# A minibinder for a RelE/ParE family toxin

The target is the toxin component of a RelE/ParE family toxin-antitoxin system from Campylobacterota. Its binding site spans largely hydrophobic strands, part of a helix, and loops bearing aromatic and acidic residues.

Target sequence: MKIIKNISFDDNLLSILKYISKDSISRAKNFKNQLDKKIKNIPNMPFKARQSIHFNDIFVRDLIFKGYTIPYLIDEDLDVIVILDIFKWQTR

The binder has 79 residues and meets this site with helices 2 and 3.

Starting sequence: NREEHKKEIAENEEKLKEYAKEIVATEGADRAYYAIKFARSQVKIIKNLSAIFGPISKGEAAELREKLFTKNYLAAKAQ

The two are predicted to dock like this:
Amino acid sequence: MKIIKNISFDDNLLSILKYISKDSISRAKNFKNQLDKKIKNIPNMPFKARQSIHFNDIFVRDLIFKGYTIPYLIDEDLDVIVILDIFKWQTR
Amino acid sequence: NREEHKKEIAENEEKLKEYAKEIVATEGADRAYYAIKFARSQVKIIKNLSAIFGPISKGEAAELREKLFTKNYLAAKAQ
Repeated sequence: MKIIKNISFDDNLLSILKYISKDSISRAKNFKNQLDKKIKNIPNMPFKARQSIHFNDIFVRDLIFKGYTIPYLIDEDLDVIVILDIFKWQTR
Repeated sequence: NREEHKKEIAENEEKLKEYAKEIVATEGADRAYYAIKFARSQVKIIKNLSAIFGPISKGEAAELREKLFTKNYLAAKAQ
């Protein structure tokens, strides 16, 4: 199963990495490296992450990483996983 | 038939443009919602292309999805 990342995910990740880098470049590098490993592992167990309660769709899963939400779509018809976005819920 | 498949492709190409505008204009869960809508319209386009031209490989489908998203996203950002 192939992984596709929407370019908007790359844009939003870059913004997050810039934010973390203001505190520590090392922490931003670790954040990216660990996230890349998590994403690379999704095809091994695509349904392991929780179904998003916000989208009510079994094929849309939310990977939670360090307080960030990474929604992704499992497309069994085309045998791909689409990394849709990365964001943090703004509850406060 | 071919004409019905072509019509479905055109309708979903218009939807891609609209969803990309919303992806650029929104954040968080709202943005993710439109990204899902975008992704589903891509599937409809690919399935209808496959019905016209024969099976599309996983690699070809992935490449087309990336091109469709990038094209529409960059166009929406430019506006």

Every outcome here comes from evaluating a predicted interface, so both structures and outcomes are computed rather than measured. Each edit is made to the binder's working design, the best so far, which is also the basis for comparison.

## The end of helix 3 and the face of helix 2

What happens when Tyr73 to Arg and Lys77 to Met are made together near the end of helix 3?

The pair is predicted to be severely damaging. In the starting design, Tyr73 lies against target Ile7 and Ser8 and hydrogen-bonds to target Asp11, with which Lys77 forms a salt bridge. The edited binder cannot be placed reliably. Losing the ring, the charge pair or both may be responsible.

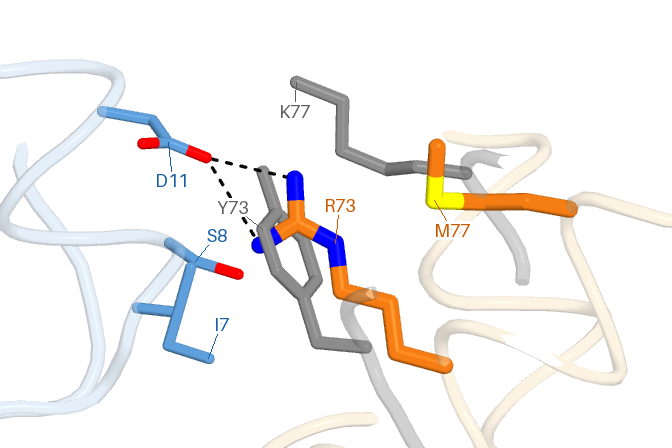
Tyr73 to Arg and Lys77 to Met, with old side chains gray, new ones orange, and target Ile7, Ser8 and Asp11 blue. Only one of the repeated predictions is pictured each time, with dashes for its possible hydrogen bonds; only those that persist from model to model count as bonds in the text.

How does Ala32 to Ser, early in helix 2, fare?

This design is less likely to bind, by the model. Serine touches target Phe55 as alanine does, while binder Arg31 loses its hydrogen bond to the backbone of target Ile86. A hydroxyl may be poorly suited to this aromatic neighborhood.

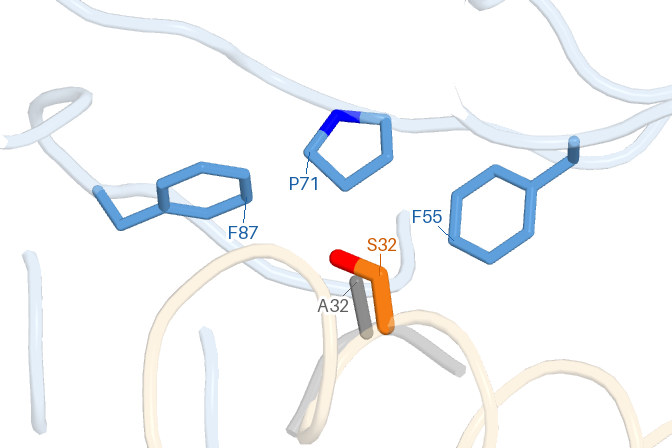
Ala32 to Ser beside target Phe55, Pro71 and Phe87.

What about Ile36 to His with Ala39 to Leu, midway along helix 2?

These edits are predicted to destabilize the complex greatly. Ile36 rests on target Phe55, Val60 and Leu84, and Ala39 grazes target Leu73 and Leu84. The new arrangement is uncertain, but histidine's polarity or leucine's added bulk could disrupt this hydrophobic fit.

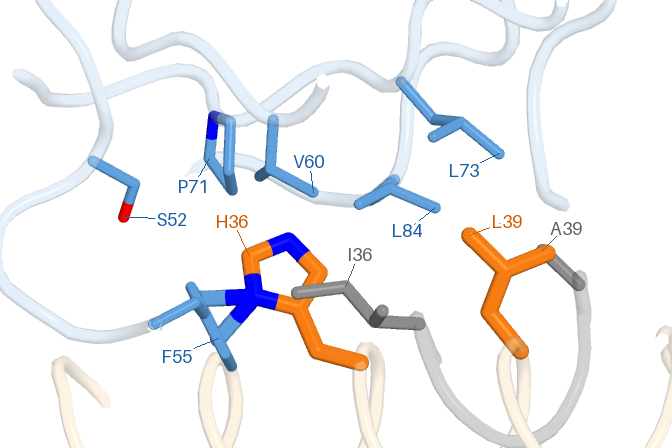
Ile36 to His and Ala39 to Leu among target Phe55, Val60, Leu73 and Leu84.

On helix 3, what follows from Thr70 to Val with Lys77 to Leu?

The combination is predicted to be damaging and yields no dependable binding geometry. Thr70 only brushes target Ile7, whereas Lys77 pairs with target Asp11. Leucine cannot make that salt bridge, which is a plausible cause, though neither edit is tested alone.

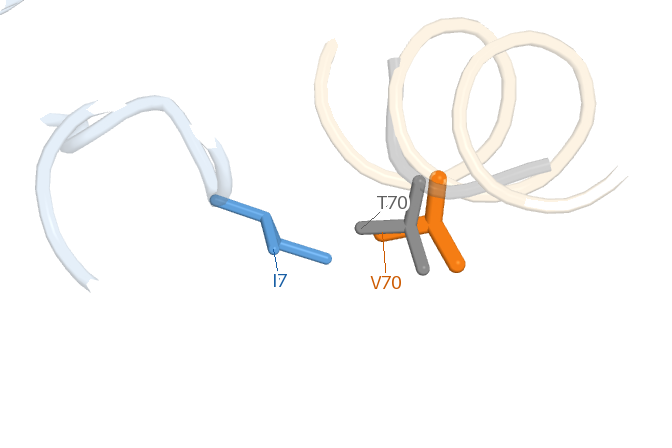
Thr70 to Val next to target Ile7.

How does the binder respond to Gly28 to Phe, in the loop before helix 2, with Val43 to Glu, within that helix?

It is far less likely to bind, by the model, and its position becomes unclear. Gly28 lies at the fringe of target Asp85 and Phe87, and Val43 at the fringe of target Asp75 and Leu78. A ring may crowd the loop, and glutamate may repel the target's aspartate.

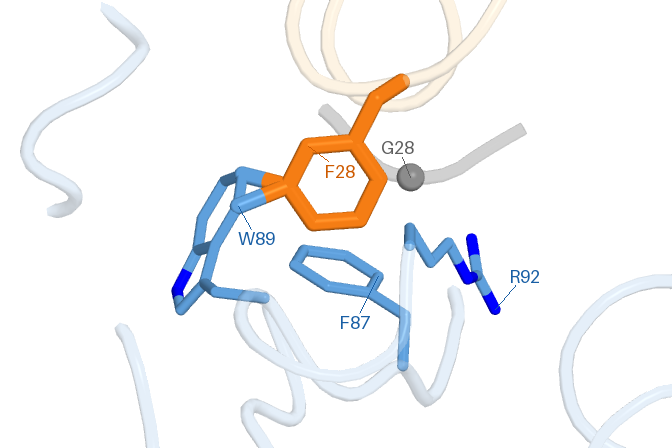
Gly28 to Phe near target Phe87, Trp89 and Arg92.

## The target's strands and neighboring loops

What is the effect of Tyr19 to Leu in helix 1 with Ala62 to Val in helix 3?

The pair is predicted to destabilize the complex. Position 19 has no consistent target contact in either form, and valine keeps alanine's contacts with target Lys2 and Ile4. Binder Arg31 again loses its backbone hydrogen bond to the target, but the contacts give no clear explanation.

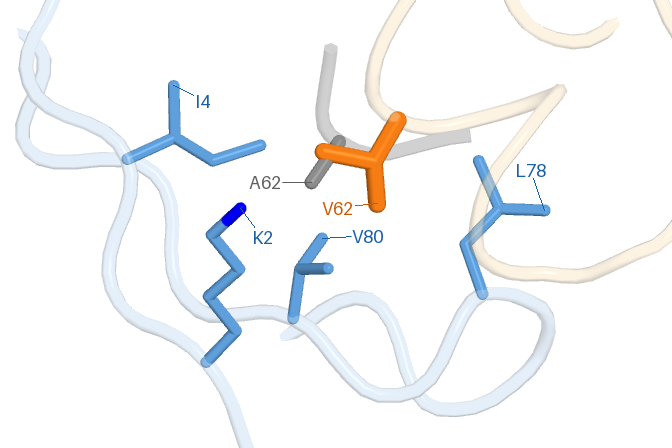
Ala62 to Val with target Lys2, Ile4, Leu78 and Val80.

How do Ala35 to Phe and Val43 to Lys affect the helix 2 interface?

They are predicted to be highly damaging. Ala35 sits against target Leu84, perhaps leaving too little room for a ring, but no trustworthy structure emerges to check this. Both charges tried at binder position 43 accompany large setbacks, each alongside a new phenylalanine, so their own effects remain unknown.

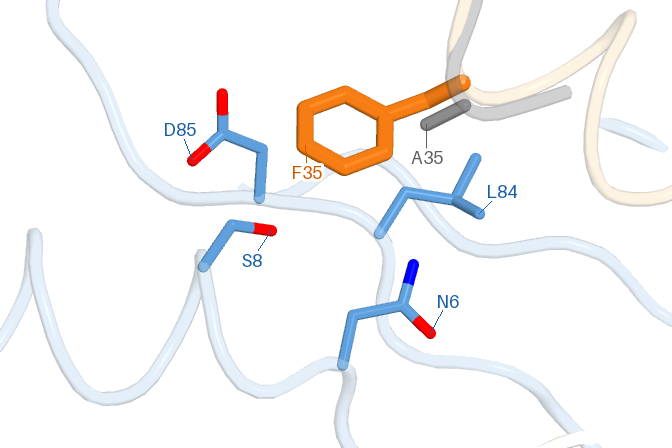
Ala35 to Phe near target Asn6, Ser8, Leu84 and Asp85.

What comes of Tyr33 to Lys with Ile52 to Leu, both in helix 2?

These edits are predicted to be tolerated, with no clear gain, and are not kept. Lysine preserves the contact with target Phe55, probably through its hydrocarbon stem, and position 52 has no lasting target contact either way. Binder Arg31 loses its bond to target Ile86 here too, so that loss alone seems insufficient to explain the earlier setbacks.

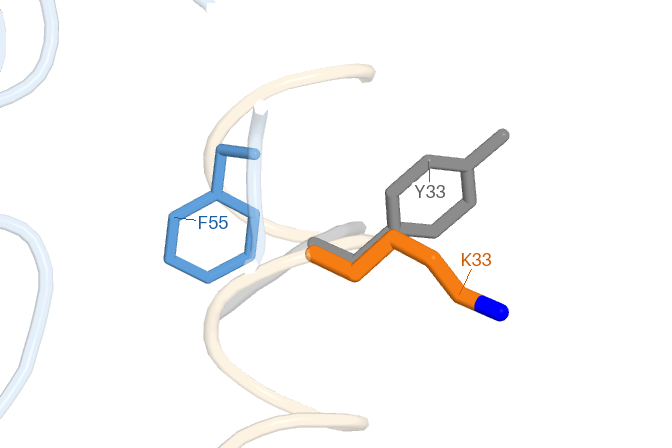
Tyr33 to Lys beside target Phe55.

What if Ala32 to Ile in helix 2 accompanies Phe69 to Val in helix 3?

By the model, binding becomes much less likely. Ala32 meets target Phe55, and Phe69 covers target Asn6, Ile7 and Ser8, but their replacements cannot be located with confidence. Isoleucine may overfill one space, while valine may leave the other underfilled.

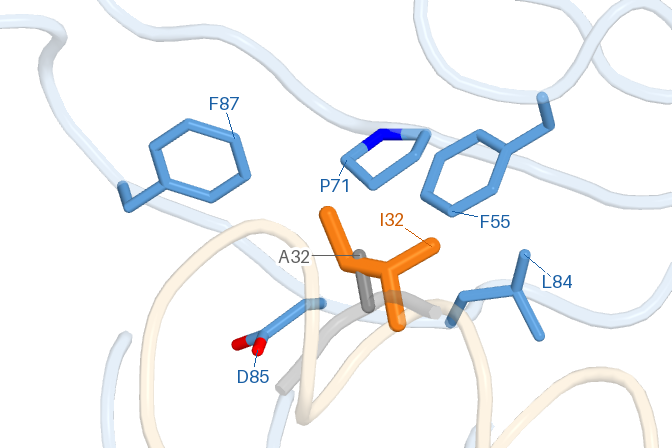
Ala32 to Ile among target Phe55, Pro71, Leu84, Asp85 and Phe87.

How does Ile36 to Asn in helix 2 perform on its own?

It is predicted to be damaging. Asparagine still meets target Phe55 and Leu84 but no longer reaches target Val60. Elsewhere, binder Ala32 gains contact with target Pro71, and binder Arg31 loses its bond to target Ile86. A polar amide probably matches this hydrophobic patch less well than isoleucine.

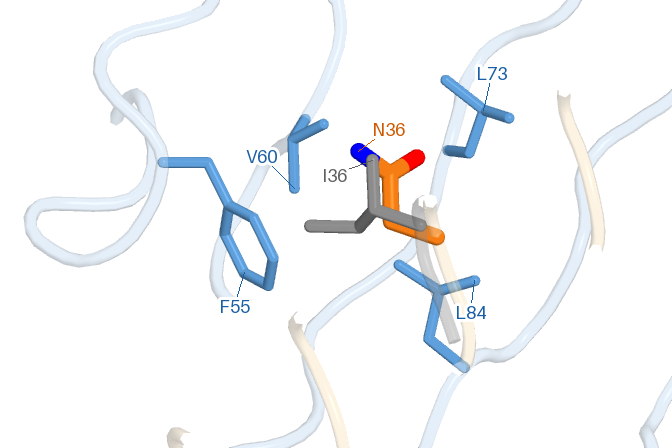
Ile36 to Asn with target Phe55, Val60, Leu73 and Leu84.

What results from Lys47 to Met in helix 2 with Ala61 to Arg in helix 3?

The edits are predicted to destabilize the complex, so the starting sequence remains the working design. Lys47 forms a salt bridge with target Asp77, and Ala61 nestles against target Leu78. With the new contacts unresolved, either the lost charge or the added bulk could be the cause.

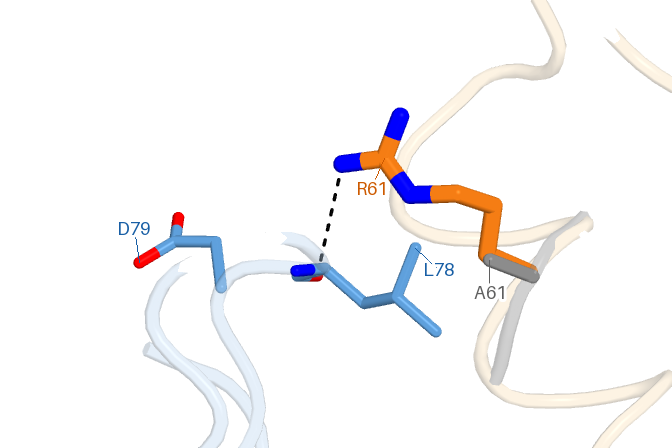
Ala61 to Arg near target Leu78 and Asp79.

## Helix 2 opposite target Phe55 and Asp57

How does Ile36 to Leu with Arg40 to Ser compare?

The pair is predicted to be advantageous and enters the working design. Leucine retains the contacts with target Phe55, Val60 and Leu84, while serine gives up the salt bridge to target Asp57. Binder Lys47 also stops resting against target Asp77. Leucine's different branching may fit better, although the contacts alone do not explain the gain.

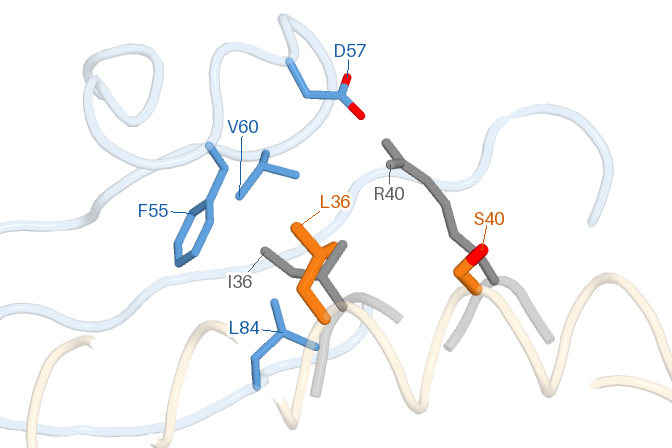
Ile36 to Leu and Arg40 to Ser with target Phe55, Asp57, Val60 and Leu84.

From there, what do Leu36 to Phe and Ala39 to Arg do?

They are predicted to destabilize the complex sharply and are dropped. Leu36 occupies the hydrophobic patch, with Ala39 just reaching target Leu73 and Leu84. The edited binder finds no convincing placement, perhaps because larger side chains one turn apart hold the helix off the surface.

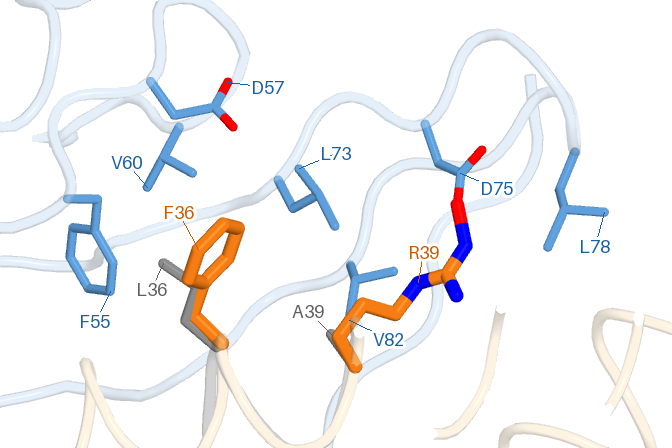
Leu36 to Phe and Ala39 to Arg near target Phe55, Val60, Leu73 and Asp75.

What does Ser40 to Arg do with Leu36 in place?

It makes the design more likely to bind, by the model, and is kept. The salt bridge to target Asp57 returns, plausibly explaining the gain. Binder Ala29 and Leu36 pick up target His54 and Leu73, respectively, while binder Ala61 and Glu66 lose target Leu78 and Ile4. The working design now differs from the start only by Ile36 to Leu, which isolates that edit's predicted benefit.

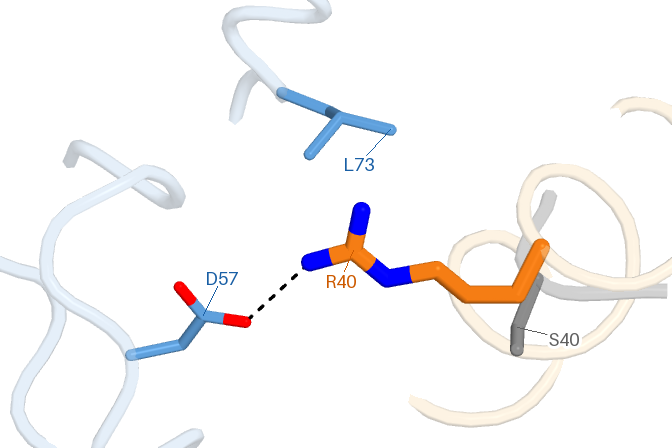
Ser40 to Arg beside target Asp57 and Leu73.

## Helix 1 and the contact face of helix 3

What difference does Ala10 to Lys in helix 1 make?

The edit is predicted to be tolerated but brings no real change, so the working design keeps alanine. Neither side chain engages the target consistently, which fits a neutral result.

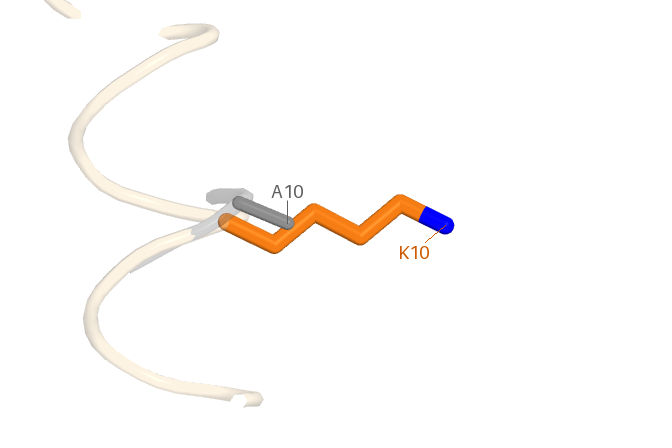
Ala10 to Lys, with no target residue close enough to draw.

How do Thr70 to Tyr and Tyr73 to Leu fare together on helix 3?

They are predicted to be very damaging and are not adopted. Thr70 skims target Ile7, while Tyr73 contacts target Ile7, Ser8 and Asp11. Leucine cannot supply tyrosine's hydrogen bond to that aspartate, and a ring at position 70 may clash, though the new complex is too uncertain to show either effect.

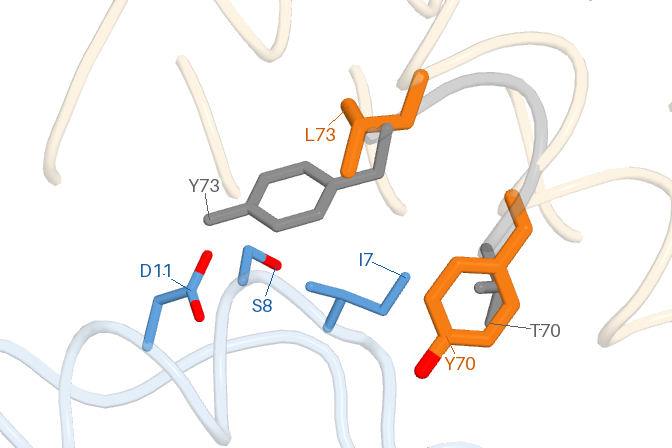
Tyr73 to Leu and Thr70 to Tyr with target Ile7, Ser8 and Asp11.

What happens with Glu13 to Leu in helix 1 and Arg65 to Tyr in helix 3?

The pair is predicted to stabilize the complex, and both edits are kept. Arg65 touches target Ile4 and forms a salt bridge with target Asp75. Tyrosine instead hydrogen-bonds to that aspartate and lies against it and target Val80 and Val82. Helix 3 regains contacts with target Leu78 and Ile4, while helix 2 loses contacts with target His54, Leu73 and Leu78. Position 13 has no stable target contact, so tyrosine's mix of polar and hydrophobic interactions is the likelier cause, but no design separates the edits.

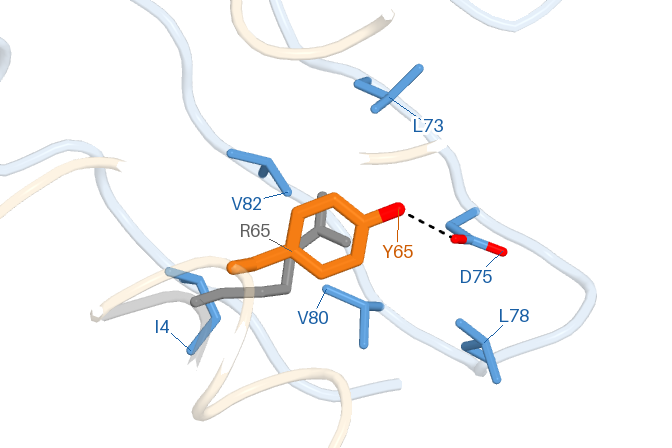
Arg65 to Tyr among target Ile4, Asp75, Val80 and Val82.

## The whole interface

The best design carries Glu13 to Leu, Ile36 to Leu and Arg65 to Tyr. By the model, it is far more likely to bind than the start, and its interface is predicted with confidence.

Final sequence: NREEHKKEIAENLEKLKEYAKEIVATEGADRAYYALKFARSQVKIIKNLSAIFGPISKGEAAELYEKLFTKNYLAAKAQ

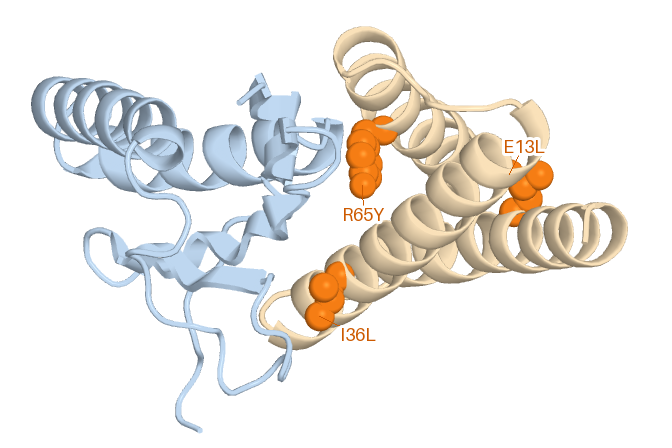
The final complex, with the target pale blue, the binder pale orange, and side chains that differ from the start as orange spheres.

The predictions favor a hydrophobic center bordered by polar partners. On binder helix 2, that means leucine at 36 against target Phe55, Val60 and Leu84, small alanines at 32, 35 and 39, and Arg40 paired with target Asp57. Position 33 appears more permissive. On helix 3, they favor Tyr65 and Tyr73, which combine ring packing with hydrogen bonds to target Asp75 and Asp11, alongside binder Phe69 and Lys77. Binder Arg31 and Lys58 also pair with target aspartates, although neither is tested by an edit.

The predictions argue against polar side chains at binder positions 32 and 36. With less certainty, because the edits come in pairs, they also discourage bulky replacements at 28, 32, 35 and 39, removal of the rings at 69 and 73, and loss of the positive charge at 77.